Student: The target is the bifunctional isochorismate lyase/aryl carrier protein, or possibly one domain of it, and the binder is an antibody Fv.

Target sequence: MSASPPFTLDRLVRDVADVLYTEPSDVSLEEDLLDQGLDSIRLMSLVEKWRAEGARISFVDLAERPTLRQWAELLTAAP

Starting design: VH: QVQLVQSGAEVKKPGASVKVSCKGSGYSFDPYIIHWVRQAPGQRLEWIGEILPEAGFIKYNQKFKGRVTLTVDISASTAYMELSSLRSEDTAVYYCARIEVGEGGKITRAIWGQGTLVTVSS VL: DVVMTQSPLSLPVTPGEPASISCRSSQSLESKYKFLLLNWYLQKPGQSPQLLIYGISNRLSGVPDRFSGSGSGTDFTLKISRVEAEDVGVYYCMQILHSPPTFGQGTKVEIK

Co-folded model of the target and the binder:
Amino acid sequence: MSASPPFTLDRLVRDVADVLYTEPSDVSLEEDLLDQGLDSIRLMSLVEKWRAEGARISFVDLAERPTLRQWAELLTAAP
Amino acid sequence: QVQLVQSGAEVKKPGASVKVSCKGSGYSFDPYIIHWVRQAPGQRLEWIGEILPEAGFIKYNQKFKGRVTLTVDISASTAYMELSSLRSEDTAVYYCARIEVGEGGKITRAIWGQGTLVTVSS
Amino acid sequence: DVVMTQSPLSLPVTPGEPASISCRSSQSLESKYKFLLLNWYLQKPGQSPQLLIYGISNRLSGVPDRFSGSGSGTDFTLKISRVEAEDVGVYYCMQILHSPPTFGQGTKVEIK
């Protein structure tokens, strides 16, 4: 598979903006993702994409965390 | 095996409310989402909203905002849809659907309740 | 709301023949996230709807491989390679990209 960018905060913000159909600058790290337009199918799409790129996260891992900051803590944590 | 059993048919007057239950039975390891959909006679299916019990995650079709409330009693394995300020146009069969999701974000199973006819008549 | 238009609305078929159902959206469904685009459902006579295909082309587990979905942009297709008696019912497409999700009017498949 072609190389993917590492899981950085900037990359996560871009991916979330894409699935929410908005600009990266409009994505809040602190506001509840539900209030920003997240729904179950958008969540499933991100999980599928990030796992295909090597993330070790599940649907439940993300579903139980309401903010992108919490997602970033999970996805960008050093081994 | 997971099954969804909905509450029985209801007849209501305009202006009343209805609360439809959707009880799950059986066993599943996968997390799930409950969707609500309705179908009026001779009309298209219409999405009402979804609830993800484990996360407190609730989304509504804007058409129903202010009139619909989705809840779950996790200990009873029962989801509820309450629709208020009923009109004749709300006459429909109301379905719940359980969408089970694997760790990889893919749908692993989709189970529908048998439907609940709600009739709104004066 | 995005309007989904199915054709044909009625599709009589002889058993063993192929069937093809078209679904067109009033707005383009463009996303790199296929799950966000379009699903297909079947409602058999006297039954609840059931999910057949999600994300344009992903068959749900237990759905026979004679069902396939394809398409992009505004045009999407469900194909049944060899219709069987158990395939009769009303088929619906549903777009998911634009809130709220919306369904087509349905295509009634029946044995002639």
């Amino acid at each position: 598979m072609s190389a993917s960018p590492p899981f950085t905060l900037d990359r996560l913000v871009r991916d979330v903006a894409d699935v929410l159909y908005t600009e990266p600058s409009d994505v809040s790290l602190e506001e509840d993702l539900l209030d920003q337009g997240l729904d179950s199918i958008r969540l499933m799409s991100l999980v599928e994409k990030w796992r295909a790129e090597g993330a070790r996260i599940s649907f439940v891992d993300l579903a139980e965390r309401p903010t992108l900051r919490q997602w970033a803590e999970l996805l960008t944590a050093a081994p | 095996q997971v099954q969804l059993v909905q509450s029985g048919a209801e007849v209501k007057k305009p202006g009343a409310s209805v609360k439809v239950s959707c009880k799950g039975s059986g066993y599943s390891f996968d997390p799930y989402i409950i969707h609500w959909v309705r179908q009026a006679p001779g009309q298209r299916l219409e999405w009402i909203g979804e609830i993800l019990p484990e996360a407190g995650f609730i989304k509504y079709n804007q058409k129903f905002k202010g009139r619909v409330t989705l809840t779950v009693d996790i200990s009873a394995s029962t989801a509820y849809m309450e629709l208020s300020s009923l009109r004749s146009e709300d006459t429909a069969v109301y379905y719940c659907a359980r969408i089970e999701v694997g760790e990889g974000g893919k749908i692993t199973r989709a189970i529908w309740g048998q439907g609940t006819l709600v009739t709104v008549s004066s | 709301d995005v309007v989904m238009t199915q054709s044909p609305l009625s599709l009589p078929v002889t058993p063993g023949e192929p069937a093809s159902i078209s679904c067109r959206s009033s707005q383009s469904l463009e996303s790199k996230y296929k799950f966000l685009l379009l699903n297909w459902y079947l409602q058999k006579p006297g039954q609840s709807p059931q999910l057949l295909i999600y994300g344009i082309s992903n068959r749900l587990s237990g759905v026979p491989d004679r069902f396939s979905g394809s398409g992009s942009g505004t045009d999407f297709t469900l194909k049944i390679s060899r219709v069987e008696a158990e395939d009769v019912g009303v088929y619906y497409c549903m777009q998911i990209l634009h809130s709220p999700p919306t369904f087509g009017q349905g295509t009634k498949v029946e044995i002639k």

How does the antibody sit?

Tutor: Every structure and binding outcome here comes from prediction, not measurement. Residues are numbered sequentially along each chain, without an antibody numbering scheme.

The antibody straddles the target helix running from S40 to K49. At its start, VH E50 hydrogen-bonds to target S40, with VH I33 alongside. VH F57 covers target L34 and L38 through S40, and VH K59 hydrogen-bonds to the backbone of target L34. CDR-H3 reaches target M44 and E48, while VH P31, L52 and A55 meet the target patch from F59 to E64.

On the other side, VL F35, L36 and I96 gather around target I41. VL K32 forms a salt bridge with target D18, and VL L97 and H98 rest against target Y21.

Student: Call the best design so far the parent. What is the predicted verdict on the swap VH G104Y?

Tutor: Detrimental, so the parent stays. This CDR-H3 glycine only grazes target V47, E48 and R51, and tyrosine does no more than brush E48 and A52. Meanwhile VH V101 loses target F59, and VH I107 loses target M44. The ring may disturb the loop without finding a surface of its own.

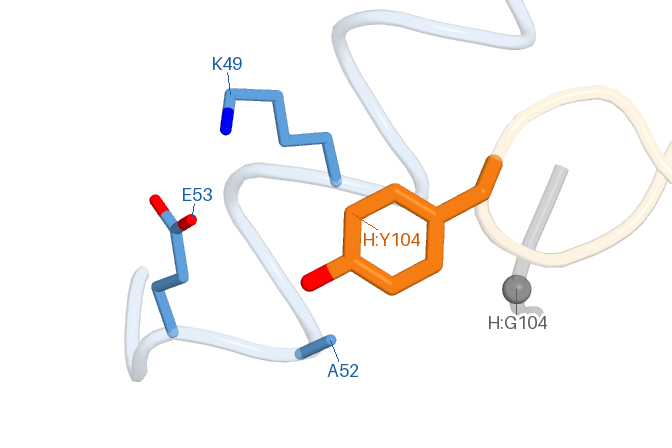
VH G104Y, with the old binder laid onto the new pose, the old residue gray, the new orange, and target K49, A52 and E53 blue. In every panel, a dashed line is a polar contact in that particular model; the discussion ignores those that don't recur across predictions.

Student: Is the binder with VL L97Y predicted to be weaker or stronger?

Tutor: Weaker, and the swap is dropped. In CDR-L3, leucine lies against target Y21 and makes a backbone hydrogen bond to target R42. Tyrosine keeps Y21 but loses that bond, and the salt bridge from VL K32 to target D18 goes too. The larger side chain probably shifts how VL sits.

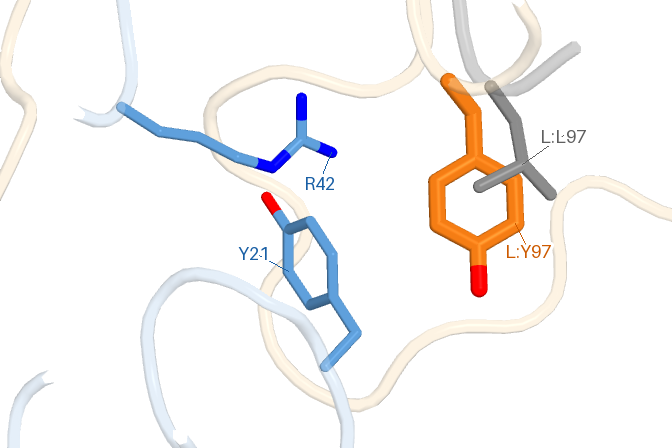
VL L97Y beside target Y21 and R42, with the old binder laid onto the new pose.

Student: If VH H35A is introduced, what happens to binding?

Tutor: Predicted binding decreases, so histidine stays. It sits in CDR-H1 at the fringe of target S40, while alanine has no lasting contact. Nearby, VH I33 and A55 trade target partners, which suggests that histidine helps position the surrounding loops.

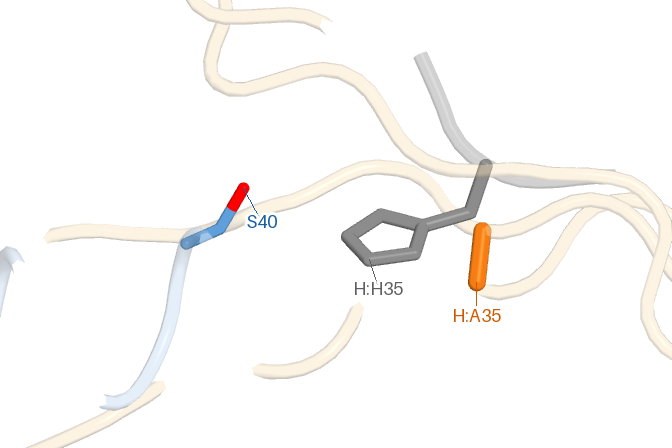
VH H35A near target S40.

Student: Would you label VH G105M a gain, a loss or neutral for binding?

Tutor: A predicted gain, and this design becomes the parent. Glycine at this CDR-H3 position only skims target M44 and V47. Methionine lies along target I41, M44, S45 and E48, and the backbone of VH G104 gains a hydrogen bond to E48. Some contacts with target F59 and V60 are lost, but covering this helix face with a flexible, nonpolar side chain seems to outweigh that.

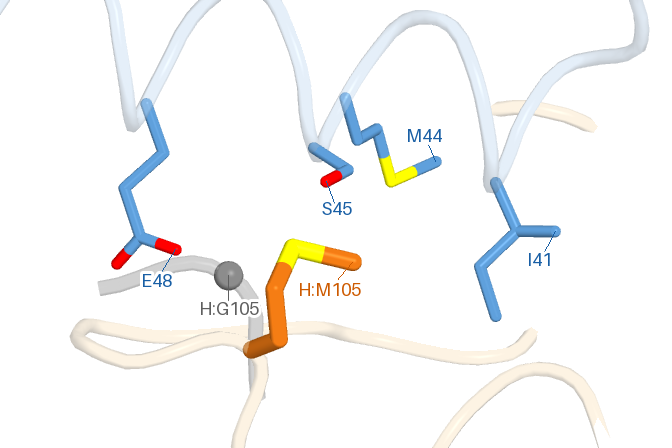
VH G105M with target I41, M44, S45 and E48, the old binder laid onto the new pose.

Student: Briefly, how does VL L36Q fare compared with the new parent?

Tutor: It fares worse in the prediction and is set aside. In this parent, the CDR-L1 leucine leans on target R42. Glutamine meets target I41 instead, and neighbouring VL F35 loses target S45. A polar amide is plausibly a poor partner for isoleucine, which offers it no side-chain hydrogen bond.

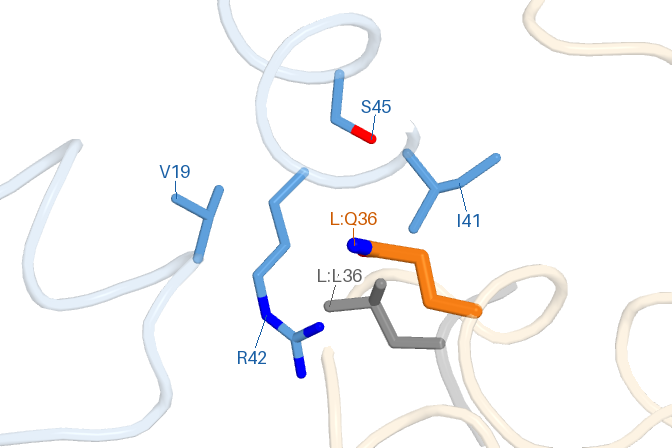
VL L36Q among target V19, I41, R42 and S45.

Student: What is the verdict on VH K59F?

Tutor: Strongly detrimental to predicted binding, so lysine remains. From CDR-H2, it runs along target L34, L38 and D39 and hydrogen-bonds to the L38 backbone. Phenylalanine touches all of these, plus target G37, but cannot donate that bond. It also removes a positive charge near acidic D39. This target loop appears to need a polar partner more than extra surface.

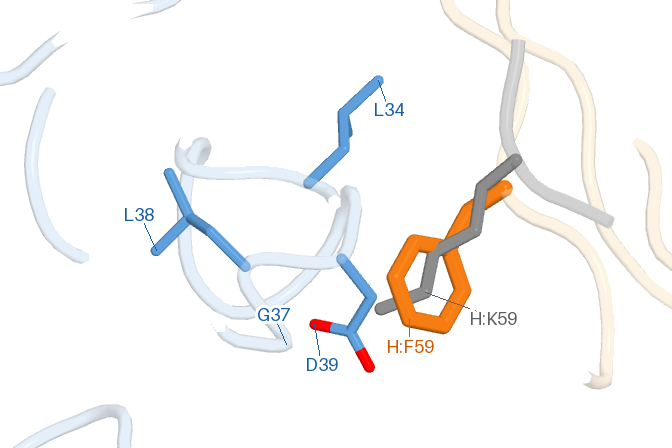
VH K59F beside target L34, G37, L38 and D39.

Student: Weaker or stronger with VH F57M?

Tutor: Much weaker, as modelled, and the parent stands. The CDR-H2 ring spans target L34, L38, D39, S40, L43 and A63. Methionine retains L34, D39 and S40 but lets go of the rest, all nonpolar. Hydrophobic character alone seems insufficient here, and the ring's breadth probably matters.

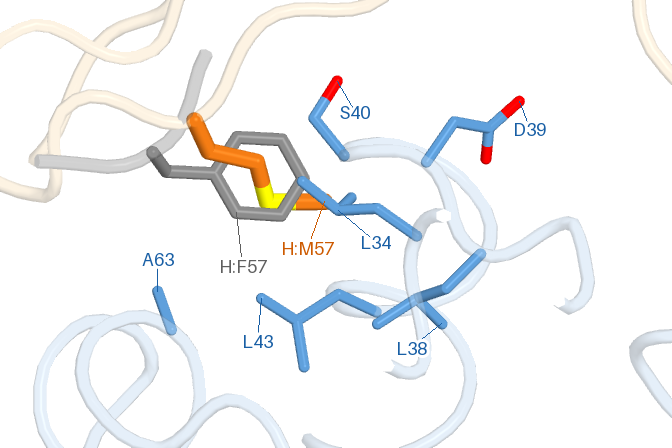
VH F57M with target L34, L38, D39, S40, L43 and A63.

Student: Suppose VH F29S goes in. What happens to binding?

Tutor: Predicted binding increases, so the parent now carries VH F29S along with G105M. Neither residue at this CDR-H1 position is in steady contact with the target. Elsewhere, VH E54 comes to rest on target F59. Removing the ring may let neighbouring loops settle differently, but the contacts do not establish a cause.

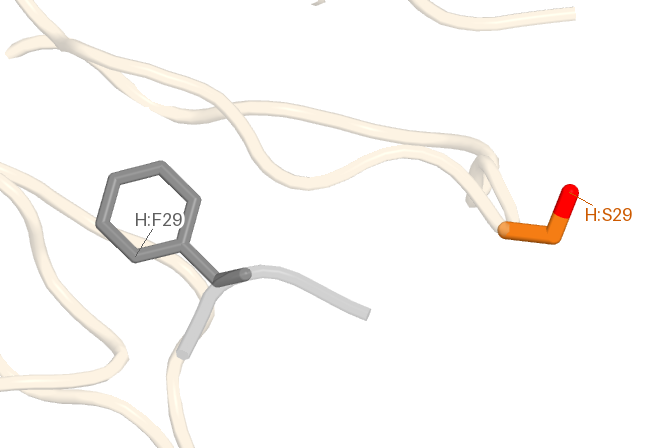
VH F29S, with the old binder laid onto the new pose and no target residue close enough to draw.

Student: Gain, loss or neutral for VH M105L?

Tutor: Neutral by prediction, so methionine is kept. Leucine covers the same target residues, I41, M44, S45 and E48, while VH L52 picks up target M44. This suggests that the site rewards nonpolar bulk without any special need for sulfur.

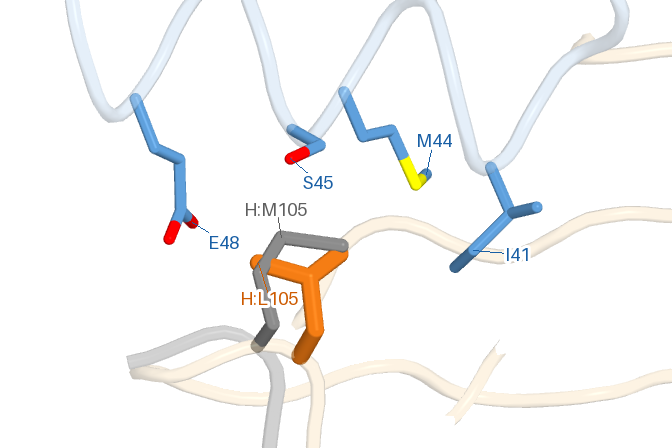
VH M105L against target I41, M44, S45 and E48.

Student: How does VH A55L fare against the parent?

Tutor: It is predicted to fare far worse, and alanine stays. This small CDR-H2 residue sits against target F59 and V60. Leucine keeps both and adds target A63, but VH E54 loses its contact with F59. The space may be too tight for a larger side chain, so touching more of the target need not mean fitting better.

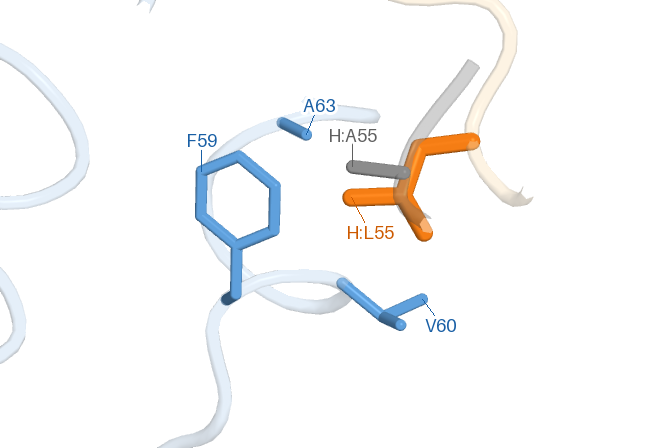
VH A55L beside target F59, V60 and A63.

Student: And the verdict on VL F35Y?

Tutor: Neutral for computed binding, leaving the parent unchanged. Phenylalanine in CDR-L1 contacts target I41 and S45. Tyrosine adds a hydrogen bond to S45 but gives up I41, which VL L36 now touches. The new bond may only repay the cost of taking a hydroxyl out of water.

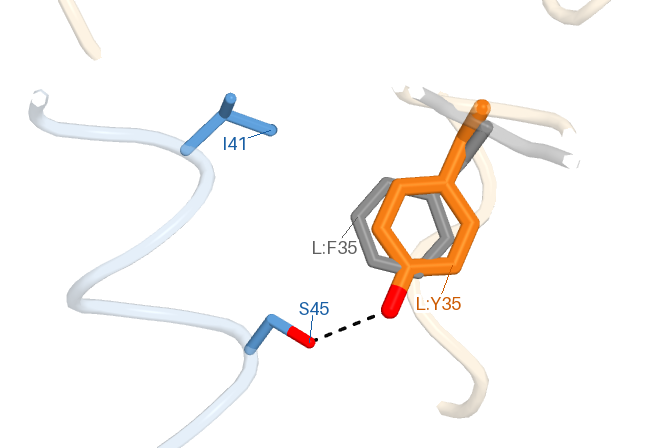
VL F35Y with target I41 and S45.

Student: Is the binder weaker or stronger with VL F35N?

Tutor: Neither, according to the prediction, so phenylalanine stays. Asparagine gives up target I41 and S45 and finds no stable partner. However, VL L36 reaches target I41, VH L52 reaches target M44, and the VL I96 backbone hydrogen-bonds to target R42. Either these compensate or the ring contributes little.

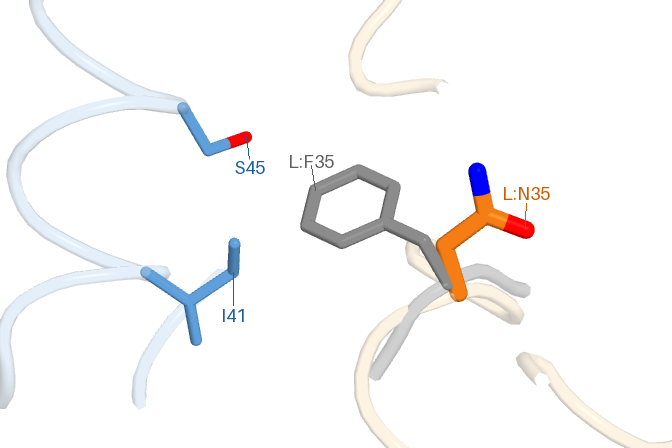
VL F35N with target I41 and S45.

Student: What happens to binding on introducing VL L36Y?

Tutor: It is expected to stay about level, and the swap is not carried forward. Leucine now touches target V19 and R42, and tyrosine exchanges them for target I41. Glutamine makes a similar move in the earlier parent and does worse, so leaving R42 is unlikely to explain that loss alone. A sizeable nonpolar surface, which leucine and tyrosine share, fits both outcomes better.

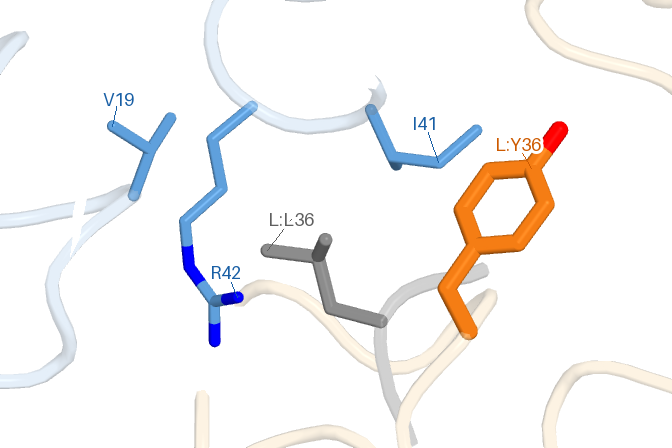
VL L36Y among target V19, I41 and R42.

Student: How would you label VH M105K: gain, loss or neutral?

Tutor: A predicted loss, so methionine remains. Of its target partners I41, M44, S45 and E48, lysine keeps only S45, and no salt bridge to E48 appears. Since leucine serves about as well as methionine, the likely trouble is a charged tip beside the nonpolar I41 and M44.

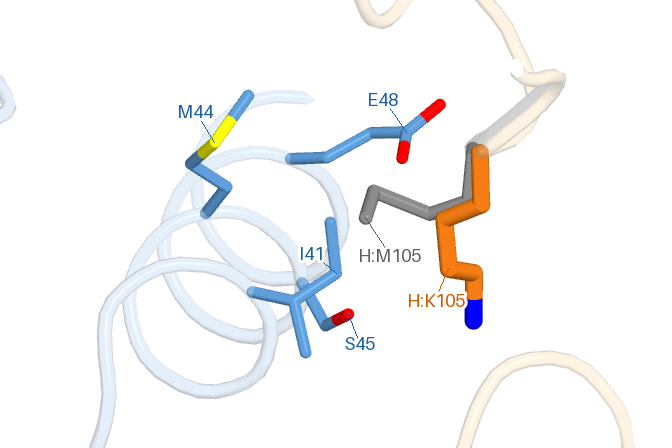
VH M105K with target I41, M44, S45 and E48.

Student: How does VH I33Q compare with the parent?

Tutor: It fares worse in the model and is dropped. Isoleucine in CDR-H1 nestles against target S40, I41 and M44. Glutamine keeps S40 and M44 and adds a hydrogen bond to S40, but loses I41. That bond apparently cannot replace the nonpolar fit, perhaps because S40 already has a partner in VH E50.

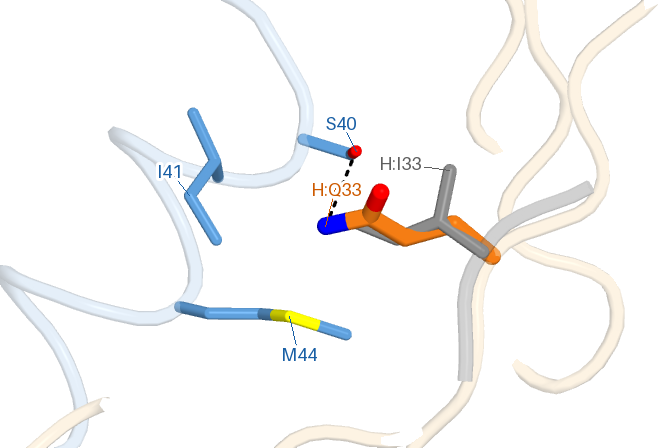
VH I33Q beside target S40, I41 and M44.

Student: What verdict does VH I58T get?

Tutor: Neutral, as predicted, and the parent is retained. Both isoleucine and threonine make only glancing contact with target L34. Although this CDR-H2 position lies between the sensitive VH F57 and K59, its side chain probably points away from the interface.

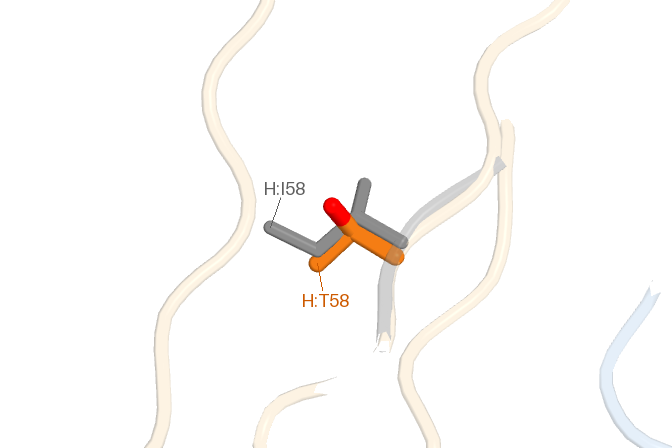
VH I58T, with no target residue close enough to draw.

Student: Does VH I33H make the binder weaker or stronger?

Tutor: Weaker in the prediction, so isoleucine stays. Like glutamine, histidine hydrogen-bonds to target S40 and still touches target M44, while losing target I41. Two differently shaped polar residues make the same trade with the same result, which strengthens the case for a nonpolar side chain here.

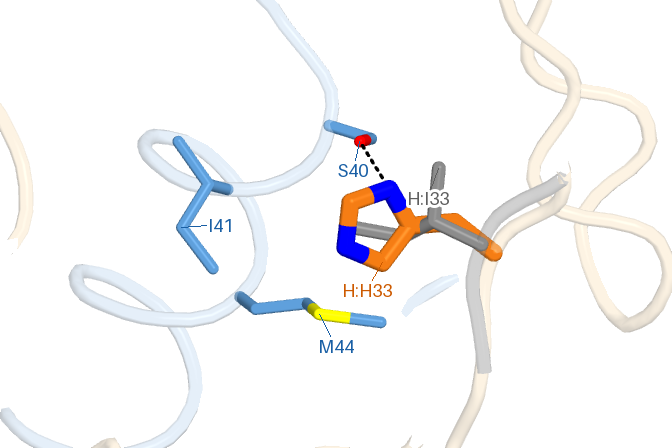
VH I33H beside target S40, I41 and M44.

Student: Which design comes out best overall?

Tutor: The one carrying VH G105M and VH F29S. Its predicted binding is far better than that of the starting design, and its interface is modelled with confidence.

Final design: VH: QVQLVQSGAEVKKPGASVKVSCKGSGYSSDPYIIHWVRQAPGQRLEWIGEILPEAGFIKYNQKFKGRVTLTVDISASTAYMELSSLRSEDTAVYYCARIEVGEGMKITRAIWGQGTLVTVSS VL: DVVMTQSPLSLPVTPGEPASISCRSSQSLESKYKFLLLNWYLQKPGQSPQLLIYGISNRLSGVPDRFSGSGSGTDFTLKISRVEAEDVGVYYCMQILHSPPTFGQGTKVEIK

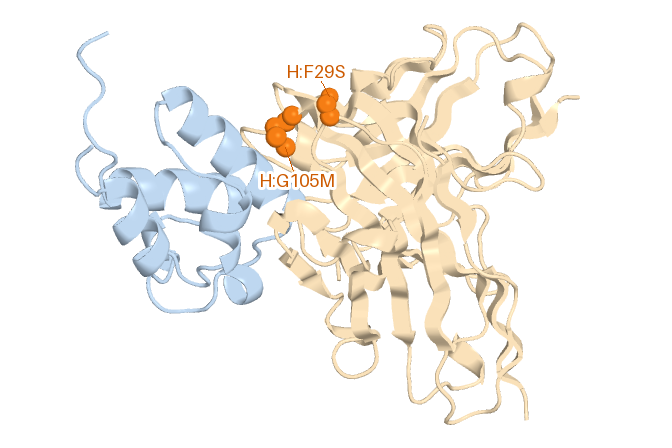
The whole final complex, with the target pale blue, the binder pale orange, and the side chains from VH F29S and G105M as orange spheres.

Student: So what does this target want from a binder?

Tutor: The predictions favor nonpolar cover over target I41 and M44, from isoleucine at VH 33 and methionine or leucine at VH 105. Around target L34 to D39, they favor a broad aromatic ring at VH 57 and a lysine at VH 59 that can bond to the target backbone. Against target F59 and V60, VH 55 is better kept small. Behind the interface, they prefer histidine at VH 35 and serine at VH 29, for less certain reasons.

In VL, they favor leucine at 97, and leucine or tyrosine at 36. The hydrogen bonds from VH E50 to target S40 and the salt bridge from VL K32 to target D18 persist, though no swap tests them directly. VL 35 and VH 58 tolerate the changes tried.

The predictions argue against added bulk at VH 55, VH 104 or VL 97, polar replacements at VH 33, glutamine at VL 36 and lysine at VH 105. They also weigh heavily against giving up the ring of VH F57 or the amine of VH K59.